Interviewer: Which surface does this nanobody cover on its target, an HNH endonuclease from Actinomycetes?

Designer: A helical face bearing tyrosine, isoleucine and leucine side chains, plus neighboring loops. All structures and outcomes here are computed, not measured, and real binding may differ.

Interviewer: Both chains are numbered sequentially, without an antibody scheme.

Target: MNKRFCCESCQVCFNQELRRARKRGLPSQRINRAEVFARDNYTCHICLKSIEDKPVVDHLIPLALKDSPGHVWENVAAAHAYCNGSKGARVRPEDYDLYIRLSLGGSVCA

Starting nanobody: QVQLVESGGGLVQPGRSLRLSCAASGYGSNFLLAAWYRQAPGKQRELVANIFYEGIAGYADSVKGRFTISRDNGKNTVYLQMNSLKPEDTAVYYCNVGNSNYWGQGTQVTVSS

A model of the two together, with the target as the first chain:
């Protein structure tokens, strides 16, 4: 695949997050972006509103954080690109709560 | 090398309490996430509770209100206080730290009248 113009919204660019987690020695698994968006019913976990165009996947606890849970199903959620950029590398209490909820079979929307 | 040692299990009557402990060694630092899982005969291992270093915790619906997960970050130790035990809580209980693939032998909890 020609990756010169791959945007952050494609699966191939997202697969680089798997390599980043492995490079950091963090837990990692293959994750399909489409399945994350379907799980979250295209709802941004940050603003809790629908994502109508070009959703991105956010790590709830960033890979750069020491002892991050890693690139795993429970640590990813759908977001607007803008909301994700505004959140940056911060971890909010809501992000910990959502990780907990997803790990126990819950959903983005309480 | 990481080692996990679970303890505190036993045979108890319904309605009684047990306190499980998990000593983690071989880590160089505090782990961000810790959890208790359990596995009953013939069933898949299931998450019972997890807790972040900051104290934010969650529980499976089947144990909410009866079990409390806690941690002592100074000792790298994780606890599970199990109150109002029921026969369906019978299982081998395992701790996990750092969302890792390291598992100890577990500790047996048997709730029987």
């Amino acid at each position: 695949m020609n990756k010169r113009f791959c945007c952050e919204s494609c699966q191939v660019c997202f697969n680089q997050e798997l390599r980043r987690a492995r490079k950091r020695g963090l837990p990692s698994q293959r994750i399909n972006r489409a399945e994350v968006f379907a799980r979250d019913n295209y709802t941004c976990h940050i603003c809790l509103k629908s994502i109508e165009d070009k959703p991105v996947v956010d790590h709830l606890i960033p890979l750069a954080l020491k002892d991050s849970p890693g690139h795993v199903w429970e640590n990813v959620a759908a977001a607007h690109a803008y909301c994700n950029g505004s959140k940056g590398a911060r971890v909010r209490p809501e992000d910990y709560d959502l990780y907990i909820r997803l790990s126990l079979g819950g959903s983005v929307c309480a | 090398q990481v080692q996990l040692v679970e303890s505190g299990g036993g045979l108890v009557q319904p309605g009684r309490s047990l306190r499980l402990s998990c000593a983690a060694s071989g880590y160089g630092s505090n782990f961000l996430l810790a959890a208790w899982y359990r596995q009953a005969p013939g069933k898949q291992r299931e998450l019972v509770a997890n807790i972040f270093y900051e104290g934010i915790a969650g529980y499976a619906d089947s144990v909410k209100g009866r079990f409390t997960i806690s941690r002592d970050n100074g000792k790298n130790t994780v606890y599970l206080q199990m109150n109002s035990l029921k026969p369906e809580d019978t299982a081998v209980y395992y701790c996990n730290v750092g969302n890792s693939n390291y598992w100890g032998q577990g500790t047996q909890v048997t709730v029987s009248s």

The first candidate is G58->M, in the binder's CDR2, where glycine grazes target I100 and L104. What happens?

Designer: It ranks far lower, with no reliable placement on the target. There is probably little room for a side chain against the helix.

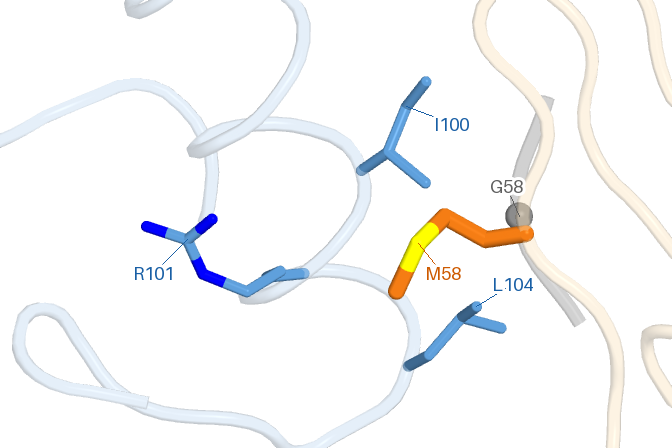
G58->M near target I100 and L104, with old side chains gray, new ones orange and target residues blue. Throughout, dashed lines are the polar contacts of just the one model drawn; the text follows the consensus of the predictions, so the two can differ.

Interviewer: What about N50->T with I56->N? In CDR2, N50 meets target I100 and hydrogen-bonds to S103, while I56 rests against target Y96.

Designer: The pair is predicted to be neutral, so the starting nanobody remains the working design. T50 keeps I100 but loses the hydrogen bond; N56 keeps Y96 and bonds to target D97. Loss and gain may cancel.

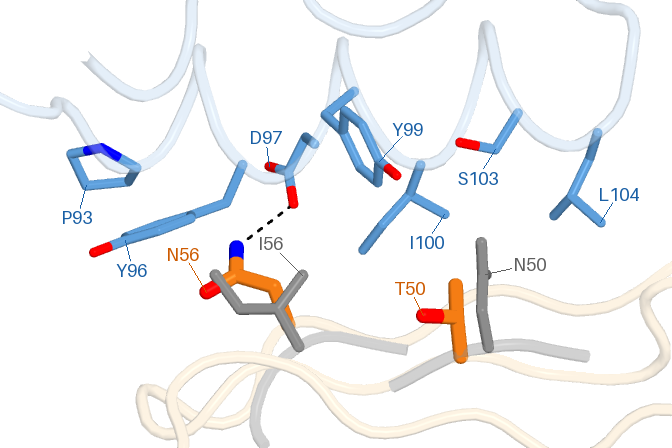
N50->T and I56->N with target Y96, D97, I100 and S103.

Interviewer: And G58->L with Y59->V? Both original residues brush target L104, and G58 also I100.

Designer: Binding is predicted to be much weaker, and the complex is uncertain. Crowding at 58 would fit, though valine could contribute.

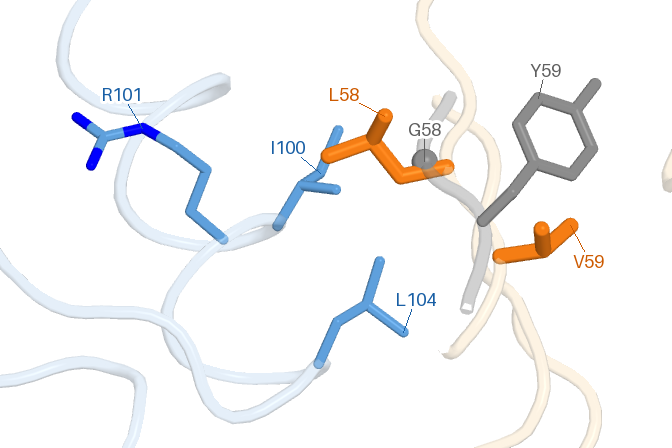
G58->L and Y59->V beside target I100 and L104.

Interviewer: In CDR1, F31 skims target D67 and L32 leans on it. How do F31->L and L32->Q fare?

Designer: They rank lower. L31 has no lasting contact, while Q32 retains D67. Binder I56 gains target D97, but the hydrogen bonds from N50 to target S103 and E54 to target Y96 disappear, suggesting a shifted fit.

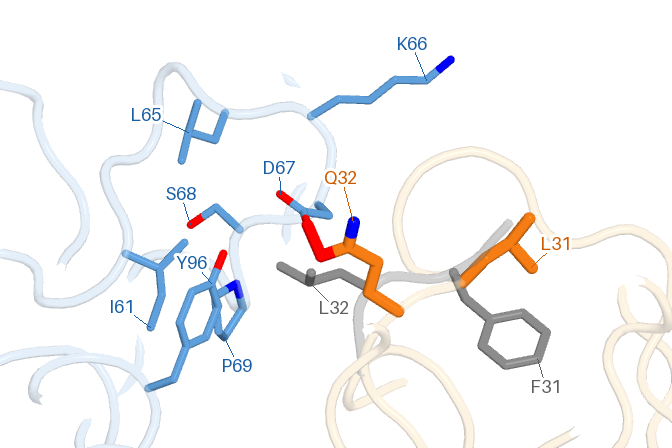
F31->L and L32->Q by target K66 and D67.

Interviewer: Suppose N50->D alone replaces the amide beside target I100 and S103?

Designer: That is predicted to be strongly deleterious, leaving no dependable pose. Aspartate has nearly the same shape, so the likely cost is burying a negative charge beside isoleucine.

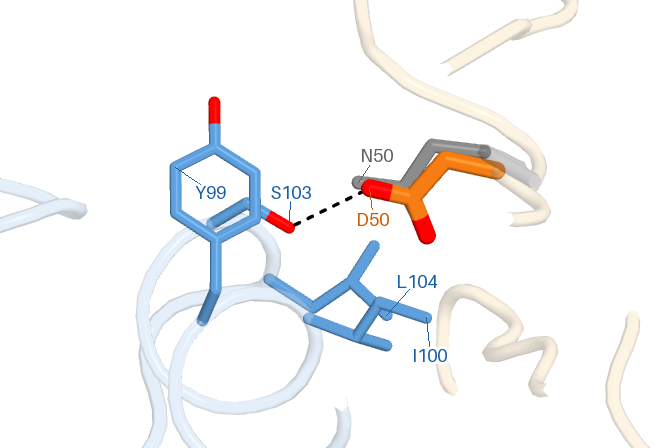
N50->D near target I100 and S103.

Interviewer: And L32->F with N50->A, changing the residues that touch target D67 and target I100 and S103, respectively?

Designer: By the model, this candidate is far less likely to bind. Its position is unresolved, and this pairing cannot separate the added ring from the lost amide.

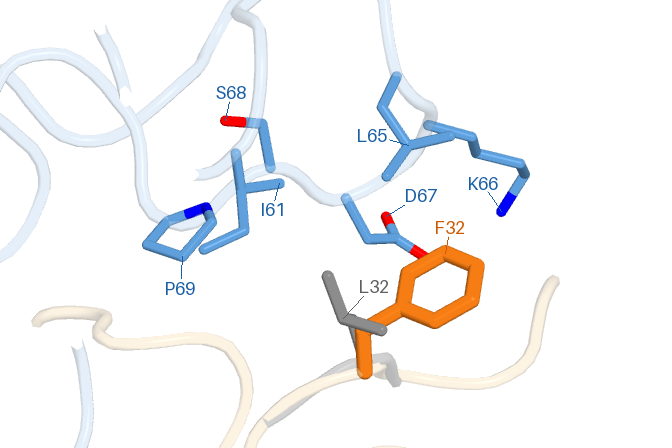
L32->F, overlaid on the earlier pose, near target K66 and D67.

Interviewer: Binder F52 nestles among target I61, Y96, Y99 and I100, and I56 touches Y96. What of F52->M with I56->L?

Designer: It ranks much lower and has no trustworthy arrangement. Flexible methionine may fill that hydrophobic site less well than a flat ring, although leucine could share the blame.

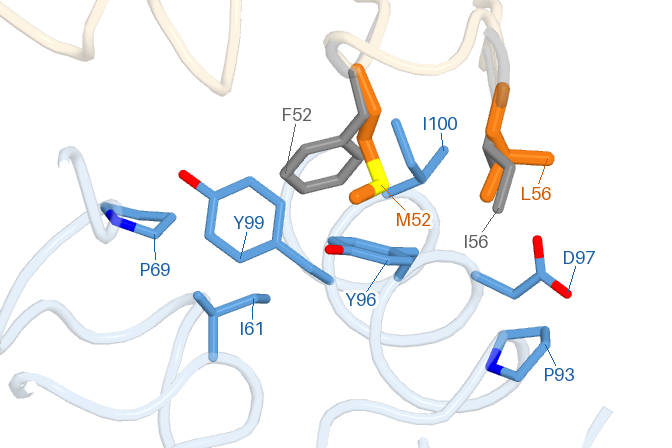
F52->M and I56->L, overlaid on the earlier pose, with target I61, Y96, Y99 and I100.

Interviewer: How about N30->G with L32->P? In CDR1, N30 lightly touches target K66 and D67, and L32 sits against D67.

Designer: Weaker binding is predicted. G30 keeps no consistent contact, and P32 only grazes K66 and D67. Binder N99 gains a hydrogen bond to target Y99, but N50 loses its bond to S103 and E54 its packing against Y96. Glycine and proline may reshape the loop.

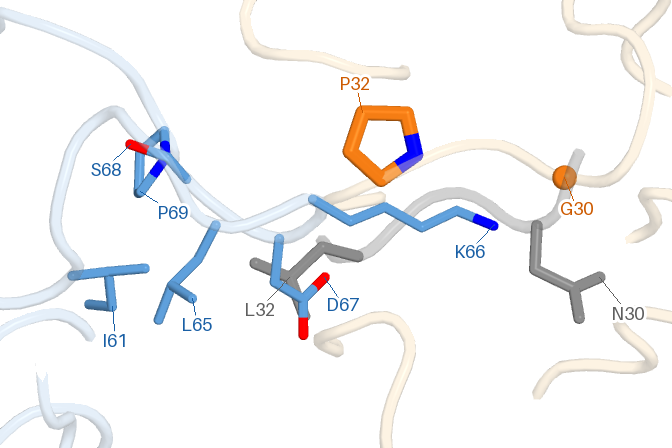
N30->G and L32->P beside target K66 and D67.

Interviewer: L33 in CDR1 contacts target Y99, and N99 in CDR3 contacts target P27. What do L33->F and N99->R do?

Designer: They rank far lower, without a credible complex. Both are larger, so either might overcrowd the interface.

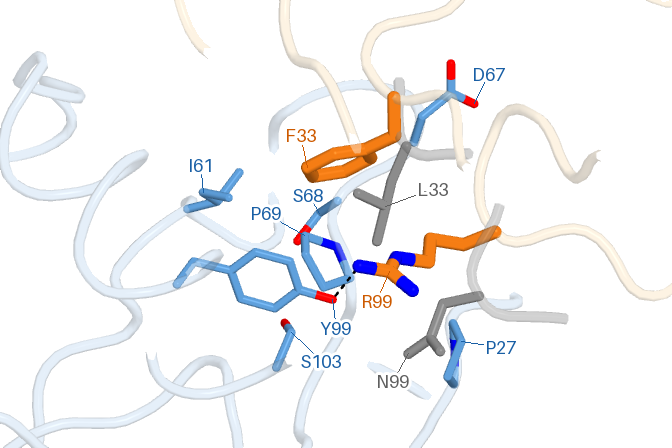
L33->F and N99->R near target P27, P69 and Y99.

Interviewer: And N50->S with Y59->M, altering the contacts with target I100 and S103 and the light touch on L104?

Designer: The ranking is about level, and the working design stays. S50 keeps I100 without bonding to S103, and M59 still brushes L104. Binder I56 gains target D97, while E54 loses Y96. The S103 bond appears dispensable.

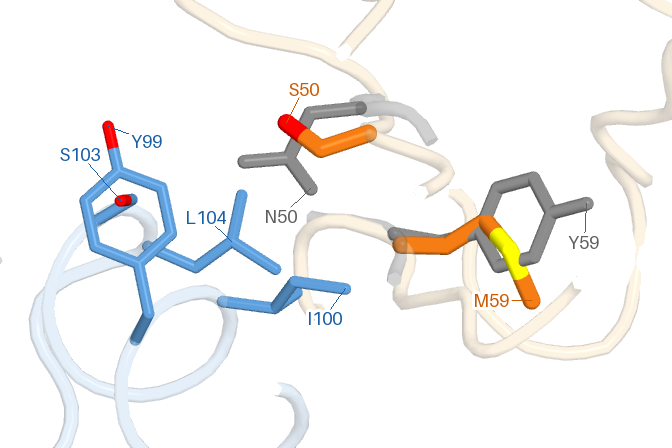
N50->S and Y59->M with target I100, S103 and L104.

Interviewer: What about A57->L with N99->S? A57, in CDR2, skims target I100; N99 meets P27.

Designer: The prediction is strongly deleterious, with no settled placement. Leucine may crowd the helix, or serine may be too short to replace asparagine.

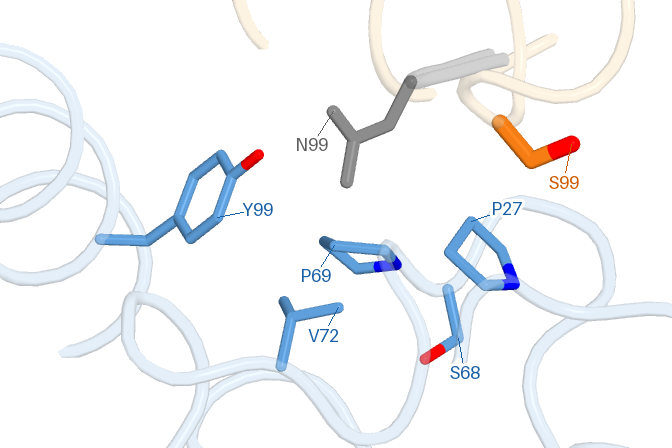
N99->S near target P27, P69 and Y99.

Interviewer: What does L32->F do by itself, where leucine lies against target D67?

Designer: It ranks far lower, and its pose is unreliable. The ring probably fits poorly against this loop. This change is enough to explain the earlier result with N50->A, leaving alanine's effect unknown.

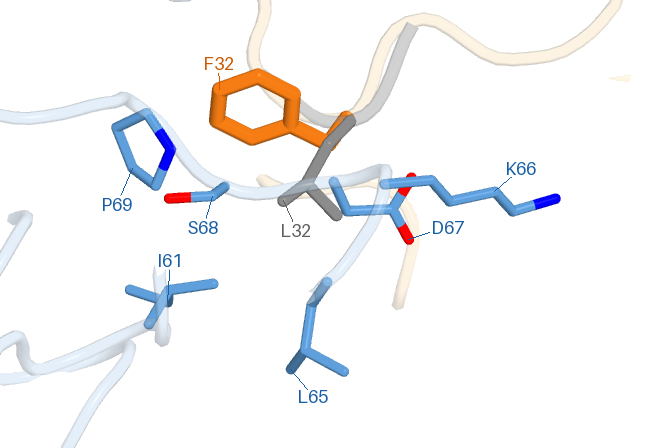
L32->F beside target K66, D67 and P69.

Interviewer: And L33->Q with G58->L, at the residues touching target Y99 and grazing I100 and L104?

Designer: The model makes binding much less likely and finds no convincing pose. Bulk at 58 is already suspect, so the cost of a polar 33 is unclear.

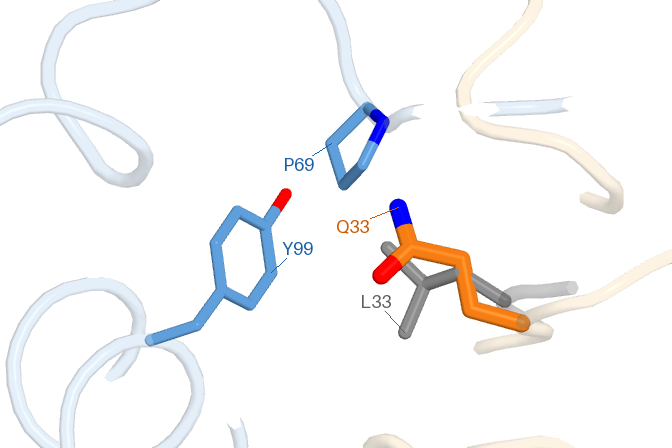
L33->Q, overlaid on the earlier pose, near target P69 and Y99.

Interviewer: Consider F52->N with G58->I. The ring meets target I61, Y96, Y99 and I100; the glycine borders I100 and L104.

Designer: This is predicted to bind far more weakly, with no well-defined complex. Losing hydrophobic packing and crowding the helix are both plausible causes.

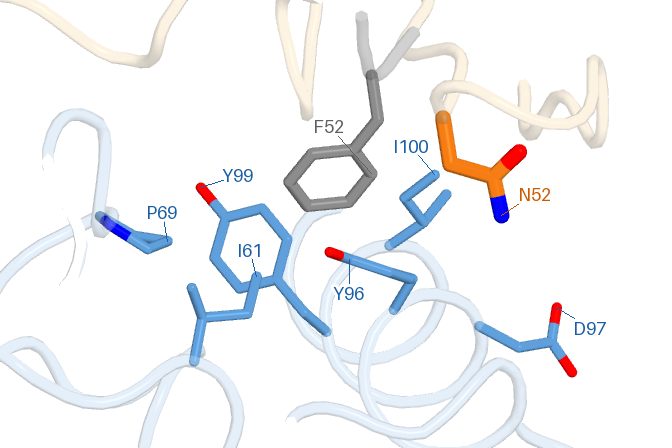
F52->N among target I61, Y96, Y99 and I100.

Interviewer: How about E54->W with Y59->G? E54, in CDR2, lies against and hydrogen-bonds to target Y96, while Y59 brushes L104.

Designer: The pair ranks higher and becomes the working design. W54 rests against Y96 without the hydrogen bond, and G59 still grazes L104. Tryptophan's broad ring may suit tyrosine better, but neither change is isolated here.

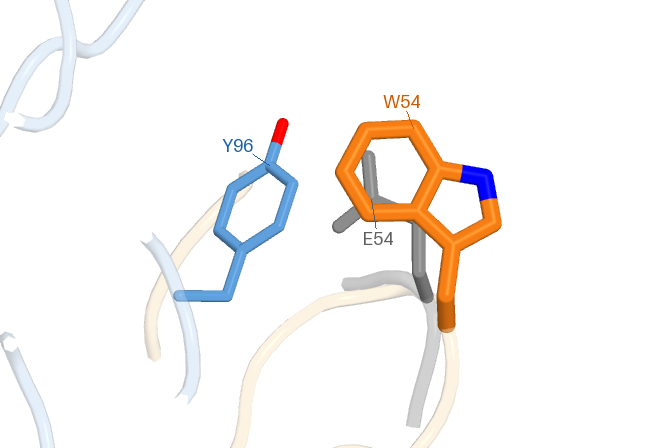
E54->W beside target Y96.

Interviewer: In this design, binder N99 touches target P27 and hydrogen-bonds to the backbone of P69. What about N99->L?

Designer: It is predicted to be highly deleterious, and placement becomes uncertain. Leucine is similar in size but cannot make that bond. Given the arginine and serine candidates too, asparagine's particular reach and polarity may matter.

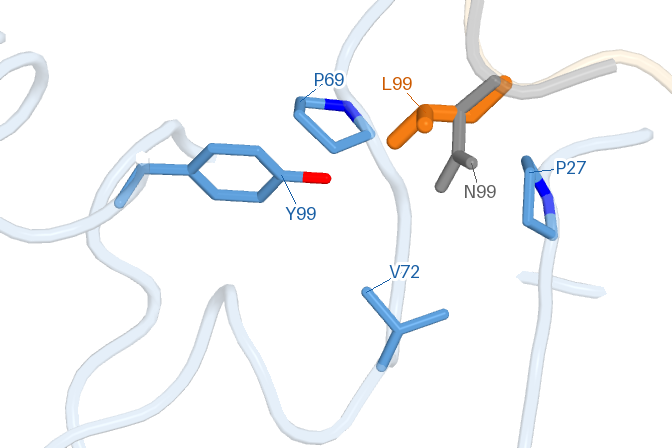
N99->L, overlaid on the earlier pose, near target P27, P69 and Y99.

Interviewer: And I56->N alone, with isoleucine now contacting target Y96 and D97?

Designer: Tighter binding is predicted, so it joins the working design. N56 keeps Y96 and hydrogen-bonds to D97, and binder L32 gains Y96. An amide likely suits the carboxylate better than a hydrocarbon does. Earlier, N50->T may have masked this benefit, though the background also differed.

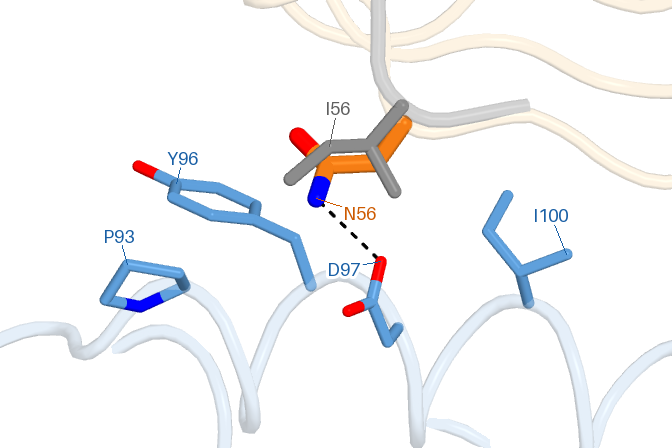
I56->N with target Y96 and D97.

Interviewer: G98, in CDR3, just reaches target P27. What follows from G98->I?

Designer: It ranks much lower, with no dependable fit. A branched side chain may distort the loop carrying binder N99.

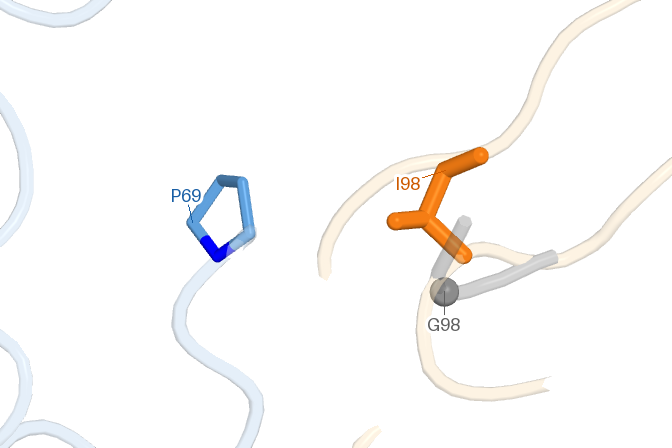
G98->I, overlaid on the earlier pose, near target P69.

Interviewer: And W54->G, now that tryptophan both lies against and hydrogen-bonds to target Y96?

Designer: Binding is less likely, by the model. G54 holds no stable contact, and binder L33 loses a contact with target P69. That supports a role for the tryptophan, so it stays.

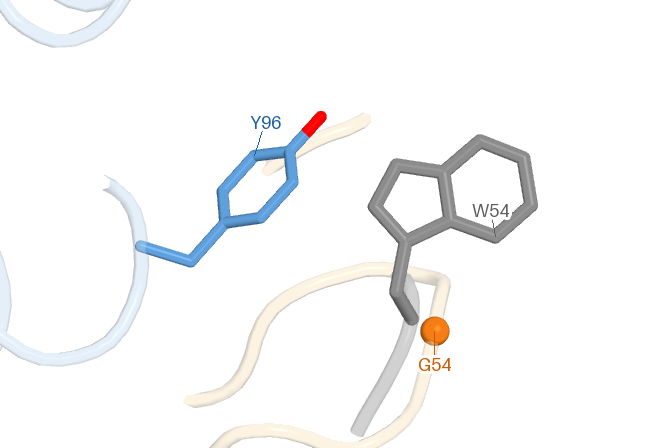
W54->G beside target Y96.

Interviewer: Which design is best overall?

Designer: The one carrying E54->W, I56->N and Y59->G. It ranks far higher than the start, with a confidently predicted interface.

Final nanobody: QVQLVESGGGLVQPGRSLRLSCAASGYGSNFLLAAWYRQAPGKQRELVANIFYWGNAGGADSVKGRFTISRDNGKNTVYLQMNSLKPEDTAVYYCNVGNSNYWGQGTQVTVSS

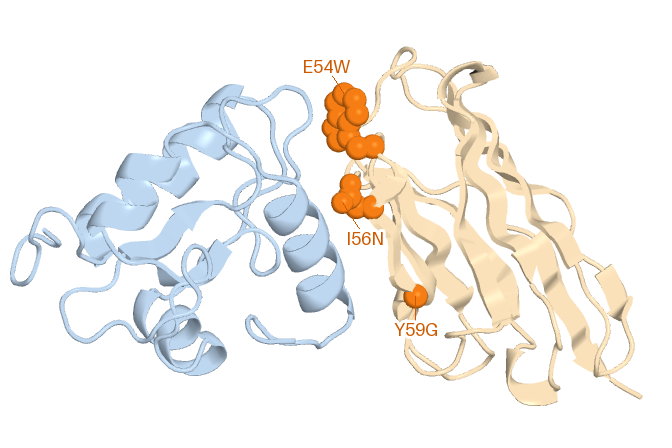
The final complex, with the target pale blue, the binder pale orange and side chains that differ from the start as orange spheres.

Interviewer: So what does this target want from a binder?

Designer: The predictions favor hydrophobic cover for its helix, edged with hydrogen bonds. Binder F52 sits centrally, among target I61, P69, Y96, Y99 and I100, although it is never changed alone. W54 covers target Y96, L32 meets D67 and Y96, L33 meets P69 and Y99, and the untested framework L47 meets S103 and L104.

They also favor asparagine at binder 56, facing target D97, and at binder 99, bonding to target Y99 and the P69 backbone. Binder 50 appears to tolerate small, uncharged polar residues, and 59 seems not to need its ring. They disfavor aspartate at 50, phenylalanine at 32, leucine at 99, glycine at 54, and bulky replacements for the glycines at 58 and 98.